# Reading a Protease Surface: A Nanobody Against Prp

Prp is the cysteine protease that trims a ribosomal protein in bacteria such as the Firmicutes. The target here is Prp from Erysipelotrichia, possibly a single domain of it. The binder is a nanobody, and it faces a mixed surface: greasy side chains from helices and strands lie beside a loop with an acidic residue and exposed backbone. A good binder has to cover the grease without leaving the polar groups unsatisfied.

The structures and the outcomes below are all computed, not measured, so read each effect as likely but unverified.

Target sequence: MIKVTCEVKNSQIASLEIKGHAQSAEPGQDLVCSAVSAVTFGGLNALRNTQQNLNVEVQEGYVLITRSGEVESADEVVLTTILTQLETIARDYPKYVKILQKGKLKQ

Starting nanobody sequence: QVQLQESGGGLVQPGGSLRLSCAASGSYVSSFTRGWYRQPPGKQREWVATISSKGTTKYADSVKGRFAISRDNAKNTVYLQMNDLKPEDTAVYYCNARDGFFSSWGQGTQVTVSS

The two are predicted to dock like this:
Amino acid sequence: MIKVTCEVKNSQIASLEIKGHAQSAEPGQDLVCSAVSAVTFGGLNALRNTQQNLNVEVQEGYVLITRSGEVESADEVVLTTILTQLETIARDYPKYVKILQKGKLKQ
Amino acid sequence: QVQLQESGGGLVQPGGSLRLSCAASGSYVSSFTRGWYRQPPGKQREWVATISSKGTTKYADSVKGRFAISRDNAKNTVYLQMNDLKPEDTAVYYCNARDGFFSSWGQGTQVTVSS
Repeated sequence: MIKVTCEVKNSQIASLEIKGHAQSAEPGQDLVCSAVSAVTFGGLNALRNTQQNLNVEVQEGYVLITRSGEVESADEVVLTTILTQLETIARDYPKYVKILQKGKLKQ
Repeated sequence: QVQLQESGGGLVQPGGSLRLSCAASGSYVSSFTRGWYRQPPGKQREWVATISSKGTTKYADSVKGRFAISRDNAKNTVYLQMNDLKPEDTAVYYCNARDGFFSSWGQGTQVTVSS
């Protein structure tokens, strides 16, 4: 089970936590885990200013992005894109990915 | 996901040495477990060695004392130092990286140990 927890304040993502249990190193066995990994780390690699008002913690099977202030609009789009793609995966695979969102986003 | 590229394979005589390298892309690769696997001719892929993000190493019994895995996080690269090579070490060697959600694999590098 991969759990995604998103906290929204002032119609902006305040934190995004992605955590899950890793299986063995057998390649290609879990397409859902591959999709979560690609969305998460592709998004992290697209963030431009992760040393300003975004803090990123990464451990094996754990990612936490925390906002401490205003971020540029490109990074806002990246954050909301990560969440939207994870929601898309969770809708199709609710047994493997669960999303908890506190607060509402505005586009 | 990371992209992985192995290098350093080749033809070597028994008792010789090779050092394999596996370069990885991505800003967070230092947080991943890295490993080496090999596929001998006509056989299934088998585990060789792993190194955790904290530097803890583990080895298959068949390579203990002969092989050493290491990592250089500044270069996003892991190495496999292979000493006292034997004909049974002949294989395509693959590196991997585990982010804890998924494992990524390289394309492989050929190691041939032959007189």

Residues are numbered sequentially along each chain. In the starting model, two nanobody loops do most of the work. In CDR1, Tyr28 covers the target's Phe41, Leu44, Val56 and Val58, Phe32 also touches Phe41, and Thr33 hydrogen-bonds to the target's Glu60. In CDR3, Asp99 reaches Ser37 and Gly61, Phe101 lies on a greasy patch around Ile2 and Ile18, and Phe102 rests near Cys33 and Ser34. Each mutant is compared with the working design, which is replaced only when a mutant is predicted to be better.

## Thr33 to Arg

Q: Thr33 in CDR1 hydrogen-bonds to the target's Glu60. What does the mutation to Arg do?

A: Predicted affinity is essentially unchanged, and the working design stays as it is. Thr33's hydrogen bond gives way to a salt bridge, with the longer Arg33 side chain also lying against Glu60. Opposite charges suit each other here, but the contacts do not show why the gain fails to register.

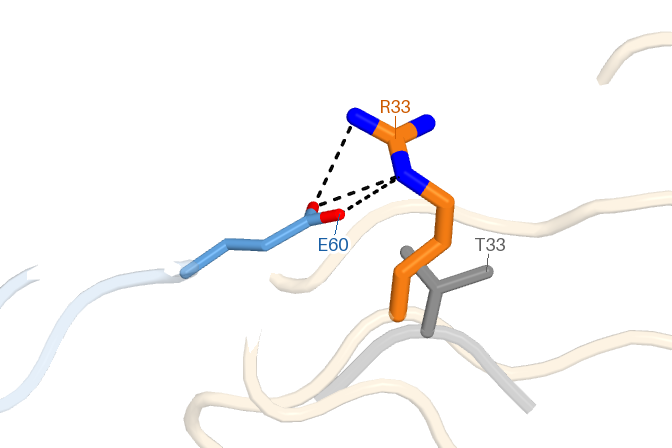
Thr33 to Arg beside the target's Glu60, with the old side chain in gray, the new one in orange and the target in blue. These views use one predicted model apiece and draw its polar contacts as dashes; the discussion ignores those that don't recur across predictions.

## Ser31 to Ala with Phe101 to Trp

Q: Ser31 in CDR1 hydrogen-bonds to the backbone of the target's Val58, while Phe101 in CDR3 covers Ile2, Ile18, Lys19, Phe41 and Gly61. What happens when they become Ala and Trp?

A: The double mutant outperforms the working design in silico and replaces it. Ala31 loses the hydrogen bond but still touches Val58. Trp101 keeps Phe101's contacts, extends to Cys33, Val36, Ser37, Tyr62 and Val63, and hydrogen-bonds to the backbone of Gly20. Elsewhere, Gly100 loses a backbone hydrogen bond with Ala22, and Phe102 its contact with Cys33. The larger aromatic surface of Trp probably helps, though the pair was tested only together.

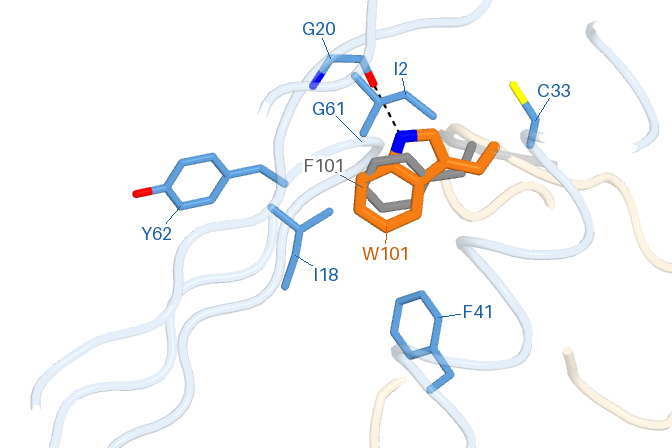
Phe101 to Trp among the target's Ile2, Ile18, Gly20, Cys33, Phe41, Gly61 and Tyr62.

## Trp101 to Leu with Phe102 to His

Q: Both mutations fall in CDR3, where Trp101 fills the greasy patch and Phe102 rests on the target's Ser34. How do Leu and His fare in their places?

A: This mutant is strongly disfavored by the calculation, so the working design is kept. The model finds no reliable placement for either new side chain, and the old contacts cannot be assumed to survive. Leu is smaller than Trp and has no ring, which may leave the patch poorly covered, but the share of the loss due to His102 is unknown.

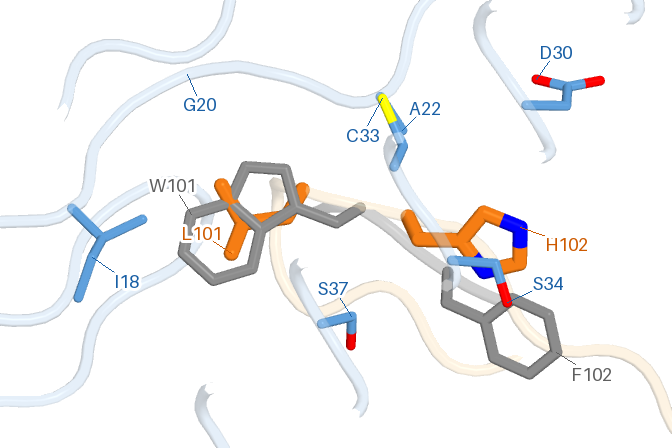
Trp101 to Leu and Phe102 to His near the target's Ile18, Gly20, Ala22, Asp30, Cys33, Ser34 and Ser37.

## Ser27 to Tyr with Arg98 to Tyr

Q: Ser27, at the start of CDR1, lies at the edge of the interface near the target's Asn45. Arg98, in CDR3, just reaches Glu60. What if both become Tyr?

A: The change is expected to enhance affinity, and the double mutant becomes the working design. Tyr27 makes no more of Asn45 than Ser27 did, whereas Tyr98 now lies firmly against Glu60. A broad aromatic ring may suit that spot better than a loosely placed charge, but the two mutations are not separated here.

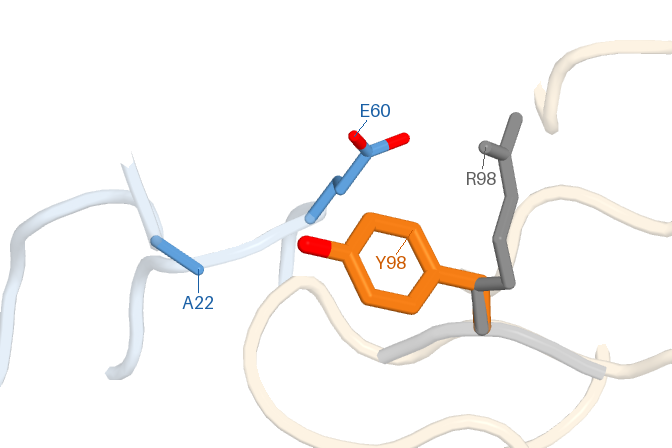
Arg98 to Tyr near the target's Ala22 and Glu60.

## Asp99 to Gln

Q: Asp99 in CDR3 hydrogen-bonds to the target's Ser37, touches Phe41 and shares a backbone hydrogen bond with Gly61. Can Gln stand in for it?

A: Predicted affinity falls sharply, and the mutation is not carried forward. Gln99 has no dependable position in the model, so none of Asp99's three interactions can be counted on. Gln is polar too, but it is longer and lacks the negative charge, which may be what this spot needs.

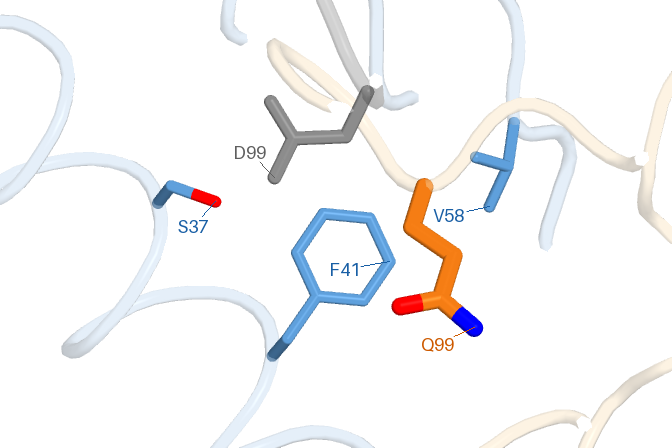
Asp99 to Gln near the target's Ser37, Phe41 and Val58.

## Tyr98 to Pro with Asp99 to Ile

Q: These neighbors in CDR3 touch different parts of the target: Tyr98 lies on Glu60, and Asp99 binds Ser37 and Gly61. What do Pro and Ile do there?

A: The pair badly underperforms in silico, and the working design stands. Neither replacement is placed with confidence. Ile99 cannot offer a side-chain hydrogen bond to Ser37, a likely part of the problem, but the data cannot divide the loss between the two positions.

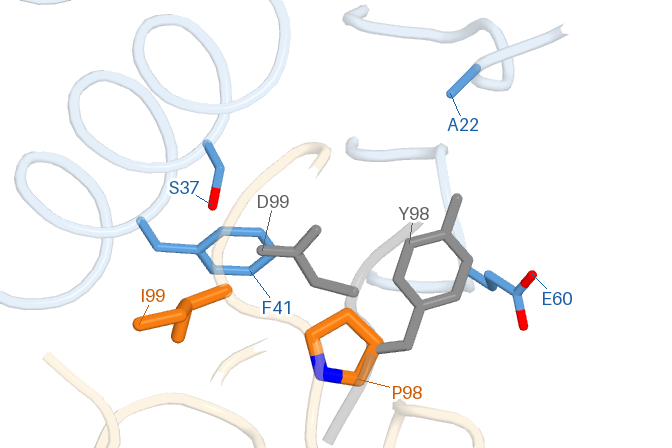
Tyr98 to Pro and Asp99 to Ile, laid onto the earlier design's pose, near the target's Ala22, Ser37, Phe41 and Glu60.

## Ala31 to Tyr with Trp101 to Tyr

Q: Ala31 in CDR1 touches the target's Val58, and Trp101 in CDR3 covers the greasy patch. What if both become Tyr?

A: The calculation disfavors this mutant by a wide margin, leaving the working design in place. The model cannot settle either Tyr. At position 101, Tyr is aromatic but smaller than Trp, so it may cover less of the patch. At position 31, the new ring is far bulkier than Ala. Either change could be responsible.

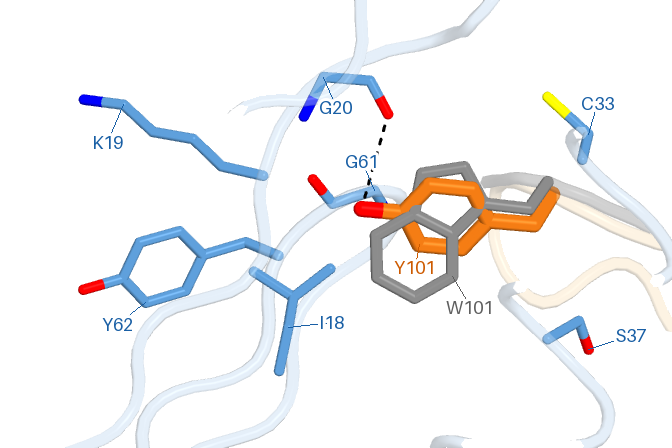
Trp101 to Tyr among the target's Ile18, Lys19, Gly20, Cys33, Ser37, Gly61 and Tyr62.

## Tyr28 to Met

Q: Tyr28 in CDR1 spans the target's Phe41, Leu44, Val56 and Val58. Does flexible, greasy Met do the same job?

A: Met28 is expected to reduce affinity, so Tyr28 stays. Of the four contacts, only Val58 remains. Neighboring Tyr27 partly compensates, touching Leu44 and Val56 and making a hydrogen bond from its backbone to Asn45, but Tyr98 loses its contact with Glu60. The likely reason for the drop is that Met lacks the broad ring that covers this patch.

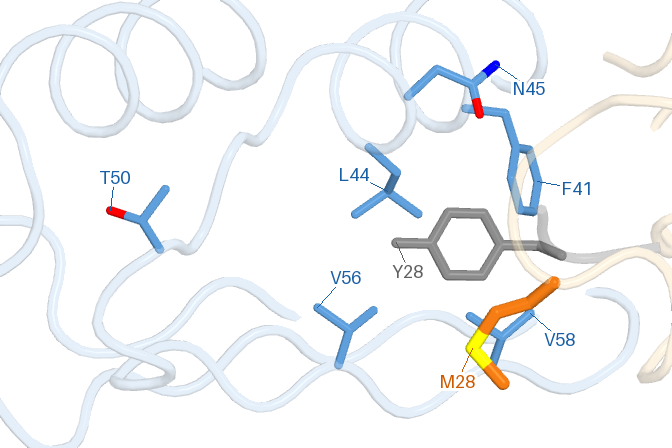
Tyr28 to Met near the target's Phe41, Leu44, Asn45, Thr50, Val56 and Val58.

## Tyr28 to Leu with Thr33 to Glu

Q: Within CDR1, Tyr28 covers the greasy patch and Thr33 hydrogen-bonds to the target's Glu60. What do Leu and Glu do instead?

A: Predicted affinity drops steeply, and neither mutation is kept. Leu28 touches only Val58, although Tyr27 picks up Leu44. Glu33 places one negative charge close to another, Glu60, where repulsion is the natural expectation. Both changes look unhelpful, and the result does not say which costs more.

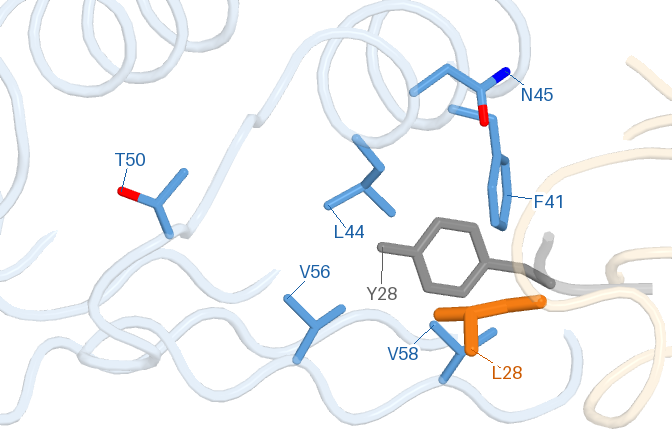
Tyr28 to Leu near the target's Phe41, Leu44, Asn45, Thr50, Val56 and Val58.

## Trp101 to Phe

Q: Phe occupied position 101 in the starting nanobody. What does it do in the present working design, in place of Trp101?

A: Phe101 underperforms in silico, and Trp101 remains. Phe still covers Ile2, Ile18, Lys19, Val36, Phe41 and Gly61, but it no longer touches Cys33, Ser37, Tyr62 or Val63, and the hydrogen bond to Gly20's backbone is gone. The smaller, purely hydrocarbon ring plausibly accounts for the loss. This mutation is tested alone, so the drop belongs to position 101.

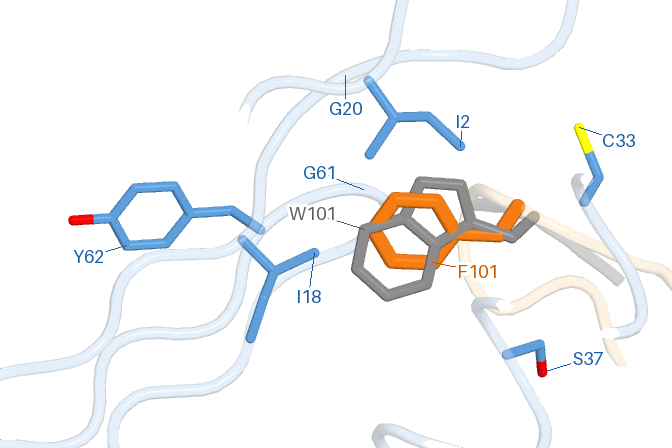
Trp101 to Phe among the target's Ile2, Ile18, Gly20, Cys33, Ser37, Gly61 and Tyr62.

## Thr33 to Arg, in the new background

Q: The working design now carries Tyr27, Ala31, Tyr98 and Trp101. What does Thr33 to Arg do in this setting?

A: This time the mutation is favored by the calculation, and Arg33 joins the working design. As before, Thr33's hydrogen bond to Glu60 is exchanged for a salt bridge and closer packing, while Trp101 gives up its contact with Lys19. The local contacts match the earlier test, so the background must matter. One possibility is that Arg98, a second positive charge near Glu60, is no longer there.

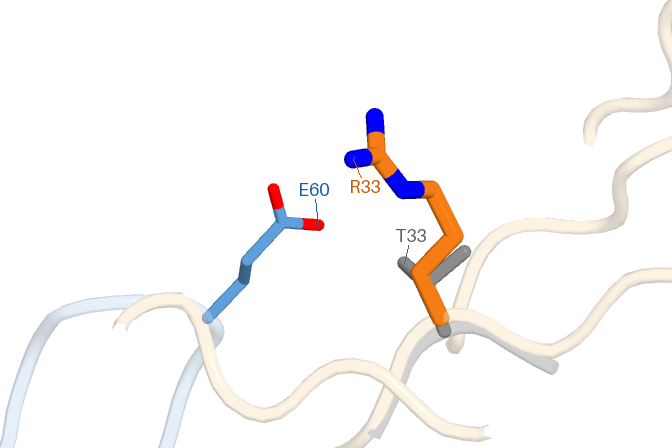
Thr33 to Arg beside the target's Glu60 in the later background.

## Tyr98 to Trp

Q: Tyr98 in CDR3 lies against the target's Glu60. What does a larger aromatic residue, Trp, do there?

A: The two are predicted to be about equal, so Tyr98 is retained. Trp98 keeps the contact with Glu60 and adds a hydrogen bond to it, yet the calculation shows no clear benefit. The position seems to accept either aromatic side chain.

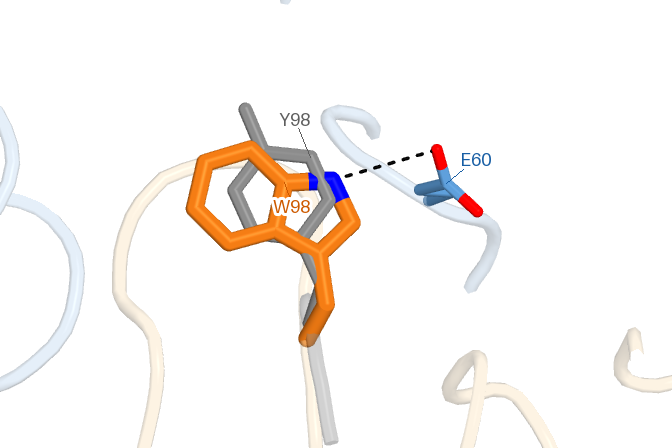
Tyr98 to Trp beside the target's Glu60.

## Asp99 to Leu with Trp101 to Phe

Q: In CDR3, Asp99 bonds to the target's Ser37 and Gly61, and Trp101 fills the greasy patch. What follows from changing them to Leu and Phe?

A: The double mutant is expected to reduce affinity greatly, and it is set aside. The model gives no trustworthy placement for either residue. Phe101 alone gave a milder predicted loss, so Leu99, which has neither charge nor hydrogen-bonding side chain, probably adds to the damage.

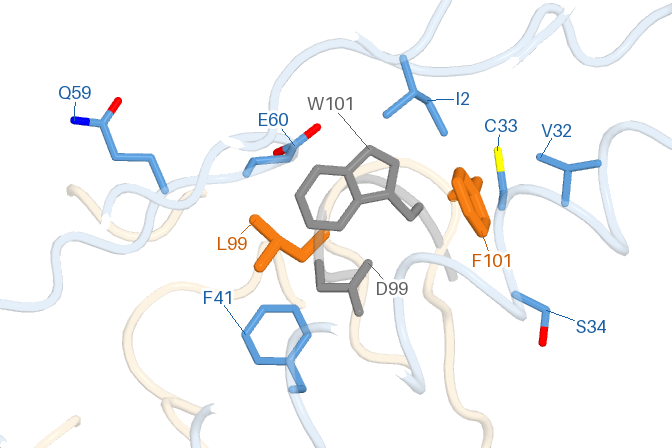
Asp99 to Leu and Trp101 to Phe, laid onto the earlier design's pose, near the target's Ile2, Val32, Cys33, Ser34, Phe41, Gln59 and Glu60.

## Arg33 to Ile with Asp99 to Thr

Q: Arg33 in CDR1 forms a salt bridge with the target's Glu60, and Asp99 in CDR3 hydrogen-bonds to Ser37. How do uncharged Ile and Thr compare?

A: They do far worse in the calculation, and the working design is unchanged. Neither residue has a credible modelled position. Thr99 could still form hydrogen bonds, but both mutations remove a charge, which may be the shared weakness. Their separate effects remain unknown.

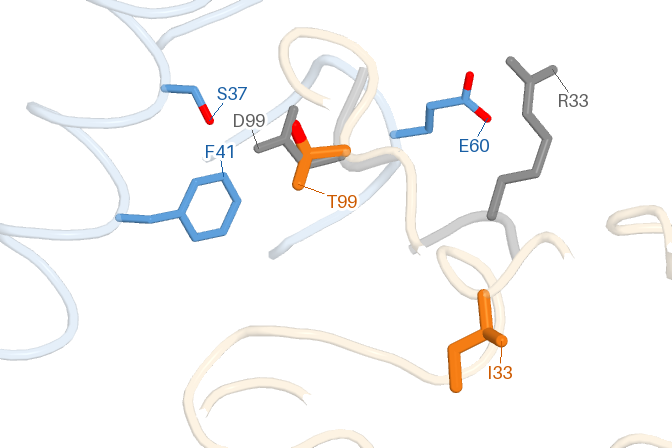
Arg33 to Ile and Asp99 to Thr near the target's Ser37, Phe41 and Glu60.

## Tyr28 to Ser with Ala31 to Arg

Q: Both residues sit in CDR1, with Tyr28 on the greasy patch and Ala31 against the target's Val58. What do Ser and Arg do there?

A: Predicted affinity falls by a large margin, so both original residues stay. Ser28 keeps only Val58, and Arg31 makes just slight contact with Val58 and Glu60. Tyr27 gains Leu44 and Arg33's backbone hydrogen-bonds to Glu60, but Tyr98 comes away from Glu60. Small, polar Ser is a poor cover for a greasy surface, though Arg31 may contribute to the loss.

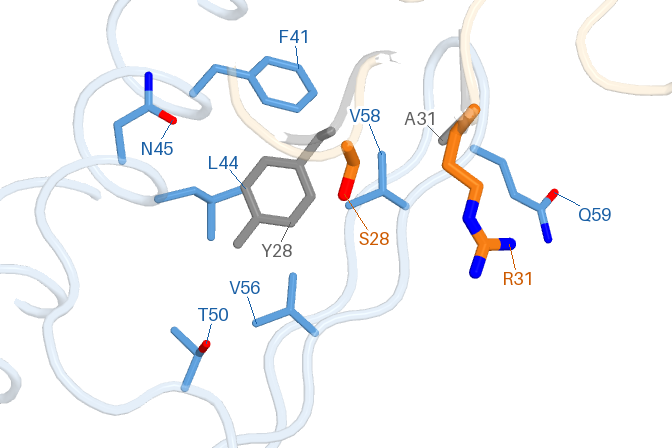
Tyr28 to Ser and Ala31 to Arg near the target's Phe41, Leu44, Asn45, Thr50, Val56, Val58 and Gln59.

## Tyr28 to Val with Phe102 to Trp

Q: Tyr28 covers the greasy patch from CDR1, and Phe102 touches the target's Ser34 from CDR3. What if they become Val and Trp?

A: This pair is disfavored by the calculation and goes no further. Val28 retains only Val58. Trp102 keeps Ser34 and adds Gly28, while Tyr27 gains contacts with Leu44 and Val56 and a backbone hydrogen bond to Asn45. Arg33, however, no longer packs against Glu60. Val's small size is a plausible cause, but Trp102 is not tested alone.

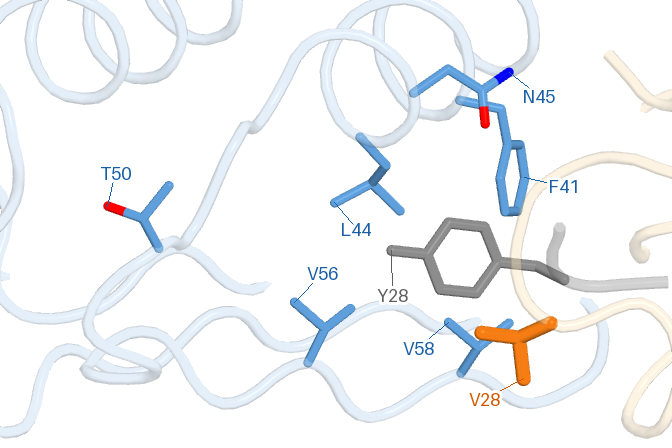
Tyr28 to Val near the target's Phe41, Leu44, Asn45, Thr50, Val56 and Val58.

## Arg33 to Thr with Tyr98 to Lys

Q: Arg33 and Tyr98 approach the target's Glu60 from different loops. What happens if Thr takes the first place and Lys the second?

A: The mutant falls far behind in silico, and the working design holds. Neither side chain is placed reliably, even though Lys98 brings a positive charge to the neighborhood of Glu60. A charge at 98 may not replace an aromatic ring there, but the loss of Arg33 clouds the comparison.

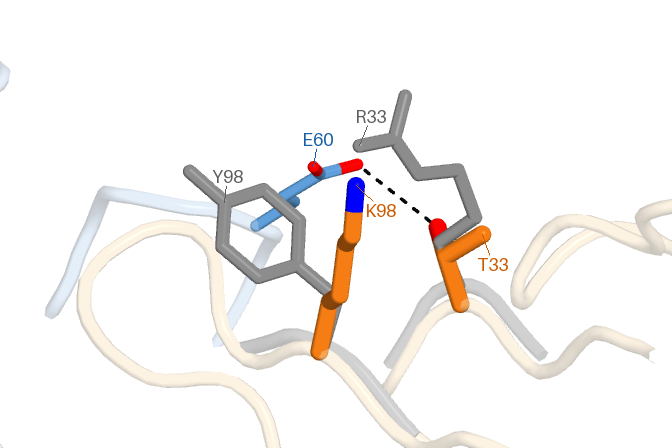
Arg33 to Thr and Tyr98 to Lys beside the target's Glu60.

## Tyr98 to Leu

Q: Leu is greasy like Tyr but has no ring. What does it do at position 98, facing the target's Glu60?

A: Leu98 is expected to reduce affinity, and Tyr98 is kept. Its contact with Glu60 is only marginal, where Tyr98's is substantial. With no ring and no polar group, Leu has little to offer an acidic side chain. Because this mutation stands alone, the loss can be assigned to position 98.

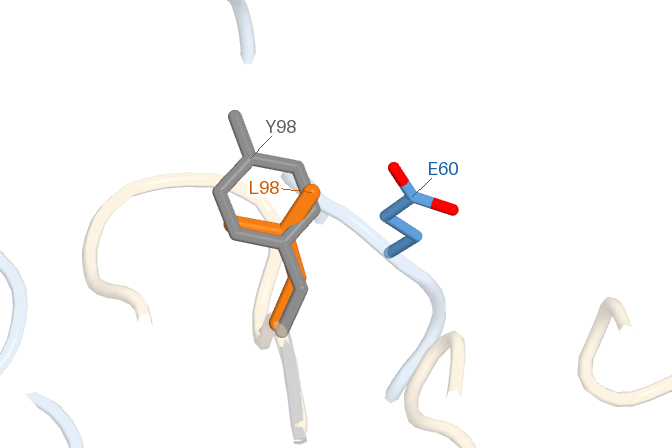
Tyr98 to Leu beside the target's Glu60.

## Arg33 to Lys with Tyr98 to Ala

Q: Lys preserves the positive charge at 33, while Ala removes nearly all of the side chain at 98. How does the pair behave opposite the target's Glu60?

A: Predicted affinity falls heavily, and the working design is not replaced. The model places neither residue with confidence. Ala98 is too small to cover Glu60 as Tyr98 does, a likely contributor. Whether Lys33 alone would be tolerated remains open.

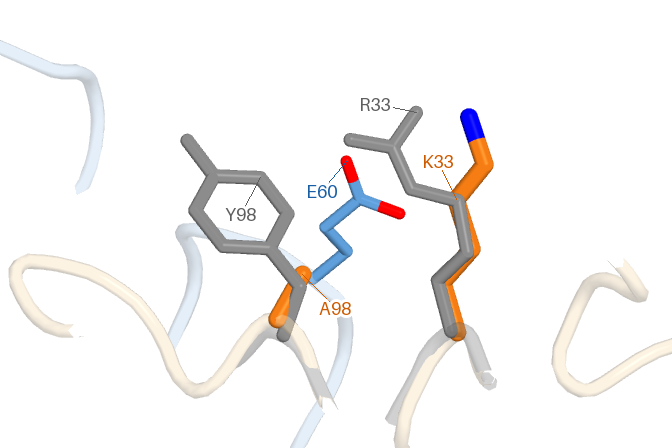
Arg33 to Lys and Tyr98 to Ala, laid onto the earlier design's pose, beside the target's Glu60.

## The best design and what this target wants

The best design carries Tyr27, Ala31, Arg33, Tyr98 and Trp101. It is predicted to be far better than the starting nanobody, with moderate confidence in its interface.

Final nanobody sequence: QVQLQESGGGLVQPGGSLRLSCAASGYYVSAFRRGWYRQPPGKQREWVATISSKGTTKYADSVKGRFAISRDNAKNTVYLQMNDLKPEDTAVYYCNAYDGWFSSWGQGTQVTVSS

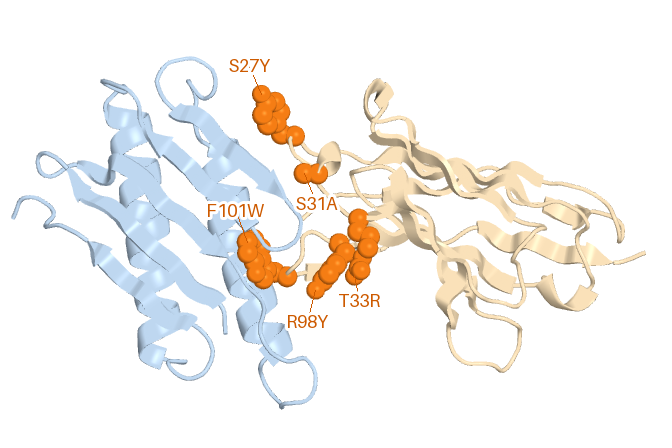
The whole final complex, with the target in pale blue, the nanobody in pale orange and the side chains that differ from the start as orange spheres.

The predictions favor a large aromatic residue at 101, where Trp covers the patch from Ile2 to Val63 and reaches Gly20's backbone. Phe is weaker there, and Leu and Tyr fail in pairs. They also favor Asp at 99, facing Ser37 and Gly61: Gln fails alone, and Ile, Leu and Thr fail in company.

At 28, Tyr suits the greasy surface of Phe41, Leu44, Val56 and Val58. Met is worse alone, and Leu, Ser and Val all lose contacts in weaker pairs. Around Glu60, an aromatic residue at 98 is preferred, with Tyr and Trp about equal and Leu worse. Arg at 33 adds a complementary charge, though its predicted benefit depends on the background. A negative charge there looks unwise, on the evidence of one double mutant.

Other lessons are looser. Ala31 arrived with Trp101 and Tyr27 with Tyr98, so their own contributions are unknown, and Phe102 was changed only in pairs. Overall, the predictions favor broad rings over the grease, Asp99 kept in place and positive charge near Glu60. They advise against shrinking the aromatic residues or trading away Asp99.